# A nanobody at a tryptophan loop of Finegoldia flavodoxin

A tryptophan, set in a loop among asparagines and acidic residues, marks this site on flavodoxin from Finegoldia. The binder is a nanobody, numbered sequentially rather than by an antibody scheme. All structures and binding effects here are a model's plausible guesses, not measurements.

Target sequence: MNLLILYWSQTGNTEKMAQIIKEECESKGSKVEMVFSDDYKNYDIDNFDVIAFGCPAMGDEELEDTSFEPMFSDLENTLSDKKIALFGSYEWNNGEWMDLWKERCSKNNLNVIDTVICYDTPDENSTADIKKFADNLLK

Starting nanobody: QVQLVESGGGLVQPRGSLRLSCAASGFTFSHRAMSWYRQAPGKEREMVSTISFDSRKTNYSDSVKGRFTISRDNAKNTVYLHMNSLKPEDTAVYYCNAYGSRKLPWGQGTQVTVSS

At the start, the binder's Ala33, Thr50, Ser52, Lys57, Asn59 and Tyr99 surround the target's Trp92, while its Arg102 pairs with the target's Asp60 and Glu62. Each mutant is compared with the template, the best design so far.

## CDR1 and CDR2 around Trp92

T50I, in CDR2, is predicted to be harmless, but no improvement. Isoleucine rests against the target's Trp92 as threonine does, so the hydroxyl seems dispensable. The template keeps Thr50.

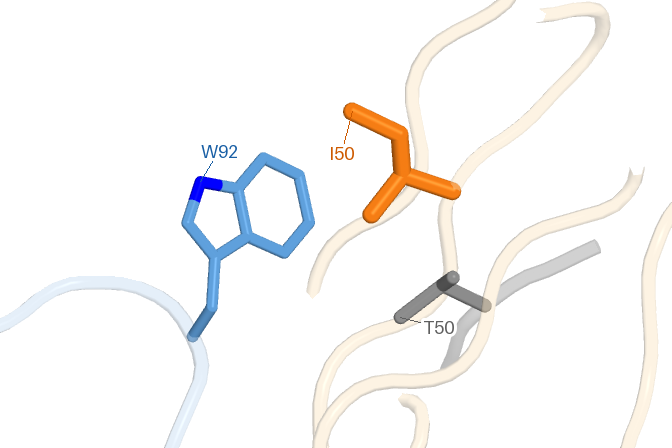
Close-up of T50I beside the target's Trp92, with the old side chain gray, the new one orange and target residues blue. Only one of the repeated predictions is pictured each time, with dashes for its possible hydrogen bonds; the text follows the consensus of the predictions, so the two can differ.

The CDR1 mutant A33Y ranks lower. Alanine touches the target's Trp92 and hydrogen-bonds through its backbone to Asn93. With tyrosine the model finds no reliable pose, perhaps because this spot is closely fitted to a methyl group. Ala33 stays.

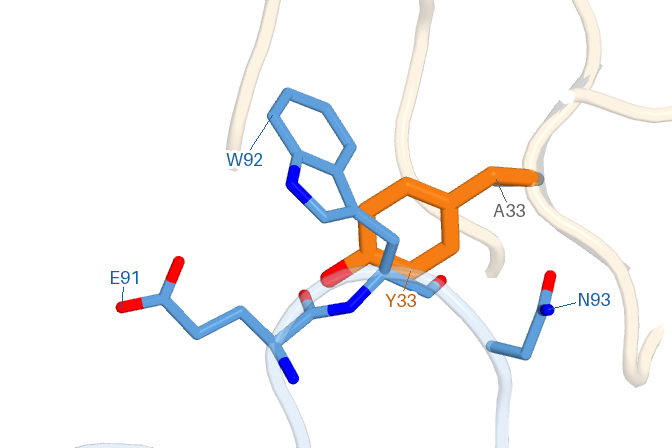
A33Y laid onto the template's pose, with the target's Glu91, Trp92 and Asn93.

F53W, in CDR2, is expected to give a stronger binder. Both residues form a backbone hydrogen bond with the target's Trp92 and lie against Asn93 and Asn94, though the indole offers more surface. Elsewhere, the binder's Arg32, Ser101 and Arg102 gain polar contacts with the target's Asp60, while Tyr99 leaves the target's Gly59. The benefit may therefore come partly from a slight reseating. This mutant becomes the template.

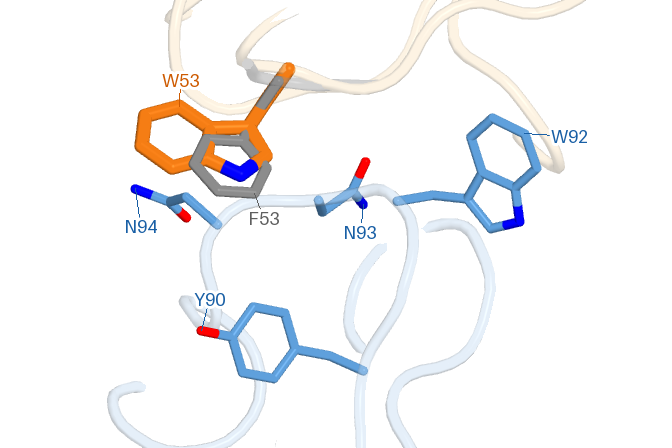
F53W with the target's Tyr90, Trp92, Asn93 and Asn94.

## The Asp60 loop and the flanks of Trp92

For S101Q, in CDR3, the predicted effect is negative. Serine hydrogen-bonds to the target's Asp60, whereas the longer glutamine finds no lasting partner. The binder's Arg32 also loses Asp60, and its His31 loses the target's Asn94, suggesting that a short donor helps seat the neighbouring loop. Ser101 is retained.

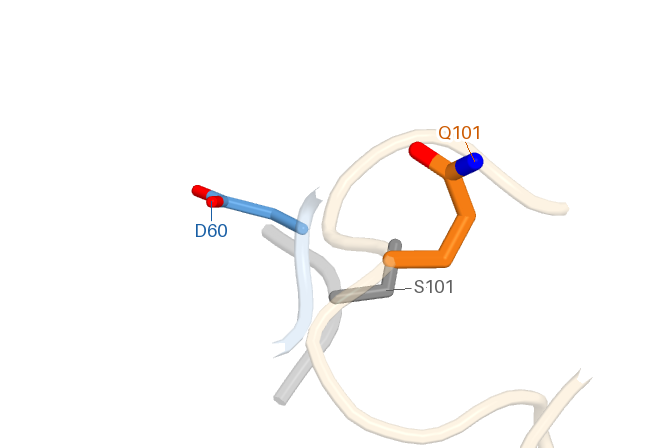
S101Q with the target's Asp60.

N59I, in CDR2, ranks far lower and is dropped. Isoleucine still meets the target's Trp92, as asparagine does, and the binder's Trp53 even adds packing on the target's Tyr90 and Trp92. These contacts do not explain the decline.

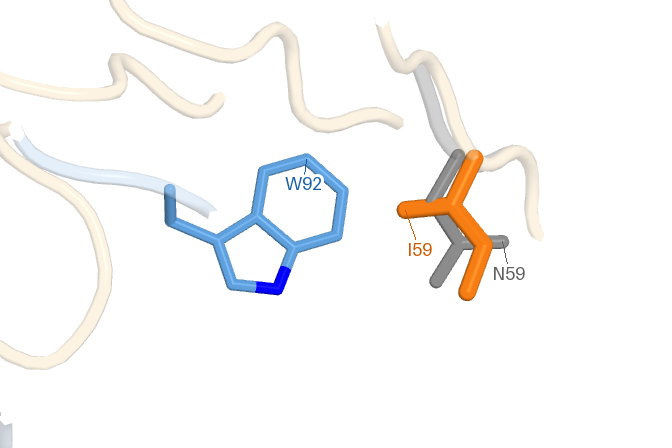
N59I with the target's Trp92.

With W53R, the nanobody is much less likely to bind, by the model, which cannot place it with confidence. A flexible, charged chain probably cannot replace the flat ring that phenylalanine or tryptophan lays against the target's Asn93 and Asn94. Trp53 stays.

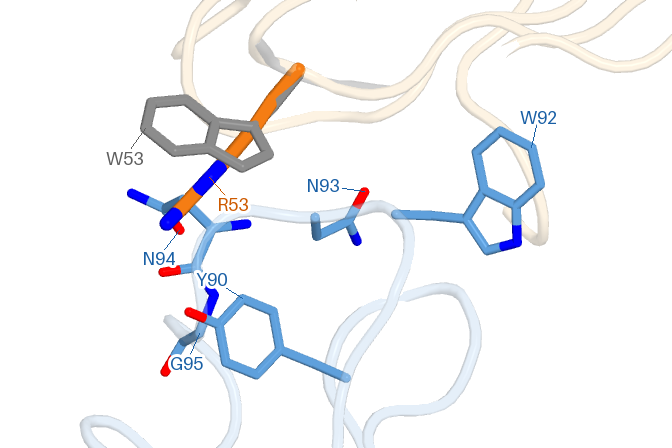
W53R laid onto the template's pose, with the target's Tyr90, Trp92, Asn93, Asn94 and Gly95.

S52E, next door, is predicted to be very harmful. The small serine sits against the target's Trp92, and glutamate leaves no dependable pose. Extra length and a negative charge near the target's Glu91 are both plausible causes. The template keeps serine.

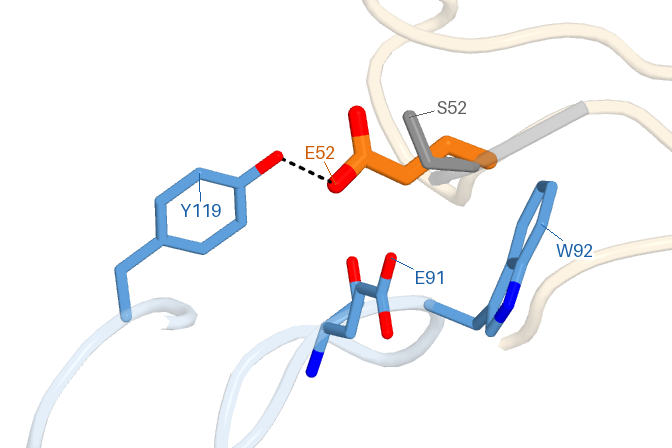
S52E with the target's Glu91, Trp92 and Tyr119.

The charge reversal R32E, in CDR1, is expected to make a far weaker binder. Arginine forms a salt bridge with the target's Asp60, while the mutant has no trustworthy placement. Repulsion from this acidic surface is the likely reason, and Arg32 remains.

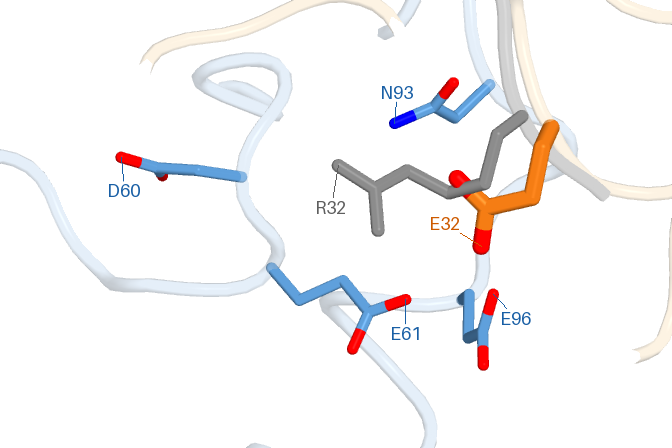
R32E with the target's Asp60, Glu61, Asn93 and Glu96.

A33S ranks much lower and is set aside. Serine could in principle keep alanine's backbone bond to the target's Asn93, yet the pose becomes uncertain. Since tyrosine also fares poorly, the spot against the target's Trp92 seems to need a side chain that is both small and nonpolar.

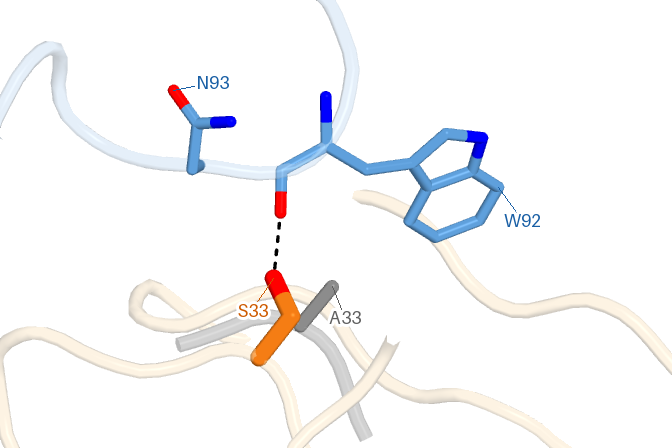
A33S with the target's Trp92 and Asn93.

R56M, in CDR2, leaves the ranking about where it is. Arginine packs against and hydrogen-bonds to the target's Tyr119, whereas methionine makes no consistent contact. The Tyr119 interaction may matter little, or a new backbone bond from the binder's Lys103 to the target's Asp60 may offset its loss. The template is unchanged.

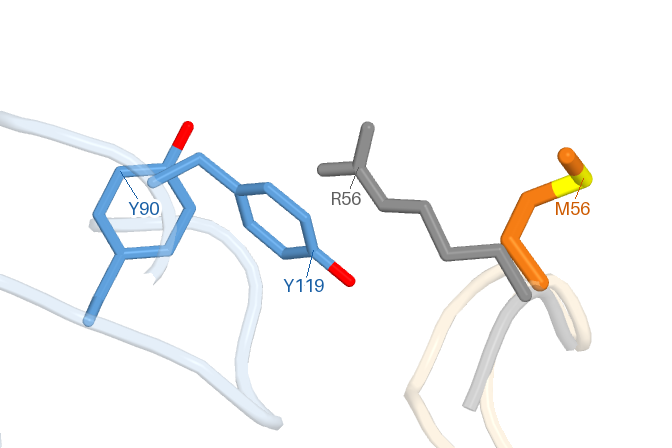
R56M with the target's Tyr90 and Tyr119.

## Between the target's Trp92 and Gly59 loops

The CDR3 edit Y99W is predicted to be helpful. In the template, tyrosine touches only the target's Trp92, while tryptophan also reaches Met58, Gly59 and Asn93. The larger ring spans both target loops, which plausibly accounts for the gain. The edit is carried forward.

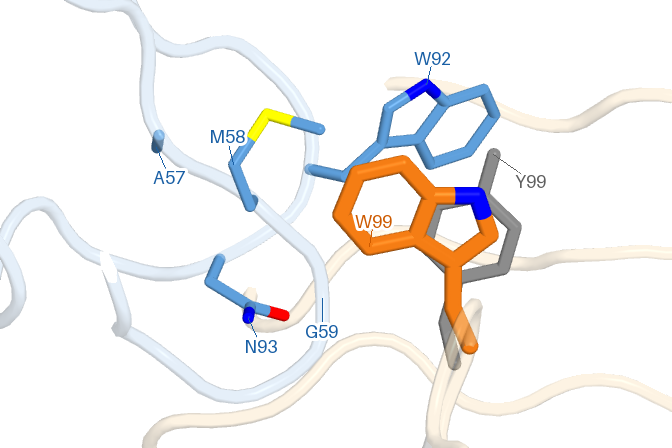
Y99W with the target's Ala57, Met58, Gly59, Trp92 and Asn93.

For K103L, further along CDR3, the predicted effect is strongly negative. Lysine lies along the target's Asp60 and forms a salt bridge with Glu62. Leucine, shorter and uncharged, holds on to neither, so this acidic edge probably rewards a long, positive side chain. Lys103 is kept.

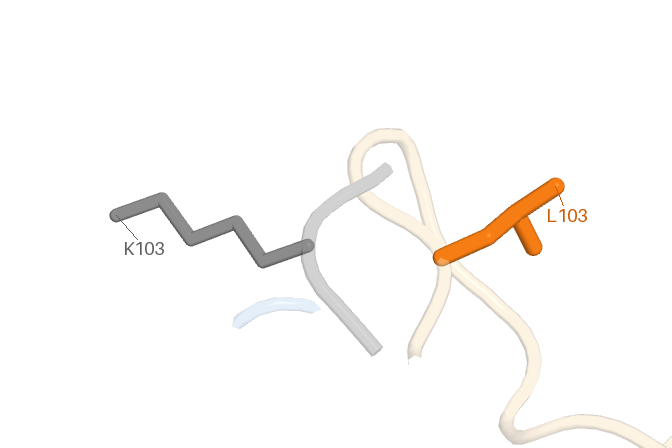
K103L, with the old binder laid onto the new pose and no target residue near enough to draw.

N59Y makes the nanobody less likely to bind, by the model. Tyrosine keeps asparagine's contact with the target's Trp92, but the binder's Trp99 loses the target's Asn93. Together with the isoleucine result, this suggests that a compact polar residue suits the position better than a bulkier, greasier one. Asn59 stays.

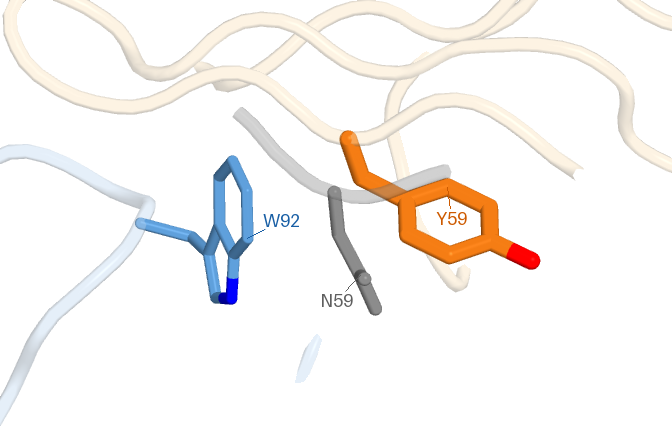
N59Y with the target's Trp92.

G100Q, in CDR3, ranks higher and becomes the template. Glycine and glutamine both merely graze the target's Gly59 and Asp60, so direct contacts do not account for the gain. Replacing glycine might stiffen the loop, but that is conjecture.

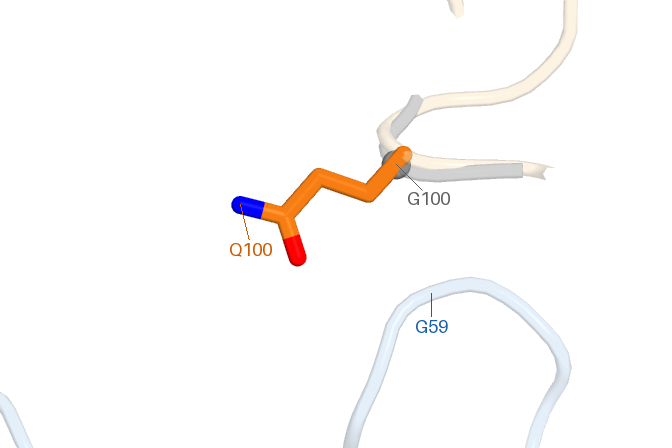
G100Q with the target's Gly59.

The predicted effect of R32N is roughly neutral. Arginine bonds to the target's Gly59 backbone and pairs with Asp60, while asparagine only brushes Glu61 and Asn93. The binder's Gln100 takes up a bond to that backbone, possibly compensating, and its Trp53 loses packing on the target's Trp92. In this template, then, a neutral residue is tolerated at position 32, though Arg32 is kept.

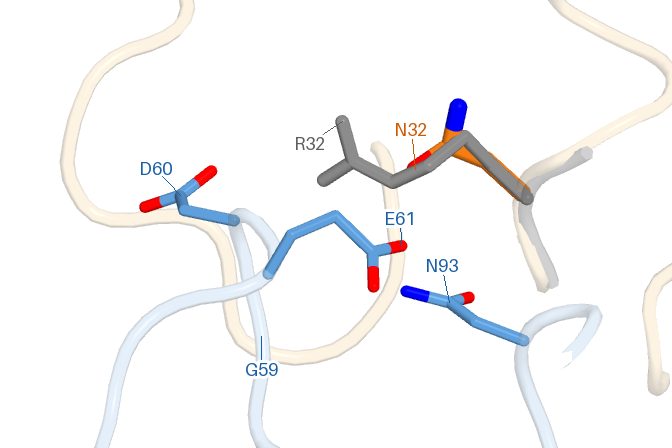
R32N with the target's Gly59, Asp60, Glu61 and Asn93.

## What the target wants

The best design carries F53W, Y99W and G100Q. It ranks far higher than the starting nanobody, and its interface is modelled with confidence.

Final nanobody: QVQLVESGGGLVQPRGSLRLSCAASGFTFSHRAMSWYRQAPGKEREMVSTISWDSRKTNYSDSVKGRFTISRDNAKNTVYLHMNSLKPEDTAVYYCNAWQSRKLPWGQGTQVTVSS

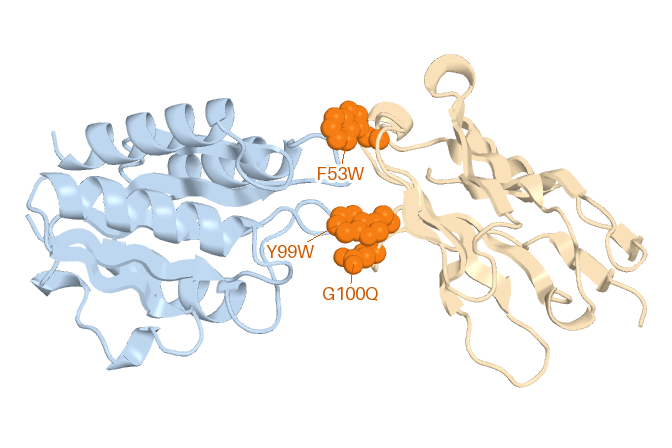
The final complex, with the target pale blue, the binder pale orange and side chains that differ from the start as orange spheres.

The predictions favor a close fit around the target's Trp92, with alanine at binder position 33, serine at 52 and asparagine at 59. Position 50 accepts threonine or isoleucine. Broad aromatic rings extend this core: the binder's Trp53 covers the target's Tyr90, Trp92, Asn93, Asn94 and Tyr119, and its Trp99 bridges to the target's Met58 and Gly59.

At the target's acidic Asp60 and Glu62, the predictions favor a short hydrogen-bond donor at binder position 101 and a long, positive side chain at 103. Glutamine is preferred to glycine at 100, for unclear reasons. The binder's Lys57 and Arg102 also form salt bridges, but their importance is untested. Its Arg32 and Arg56 can each give way to a neutral residue.

The changes to avoid, by the model, are acidic side chains at binder positions 32 and 52, bulk or polarity at 33, large hydrophobic residues at 59, a longer side chain at 101, and loss of the ring at 53 or the charge at 103.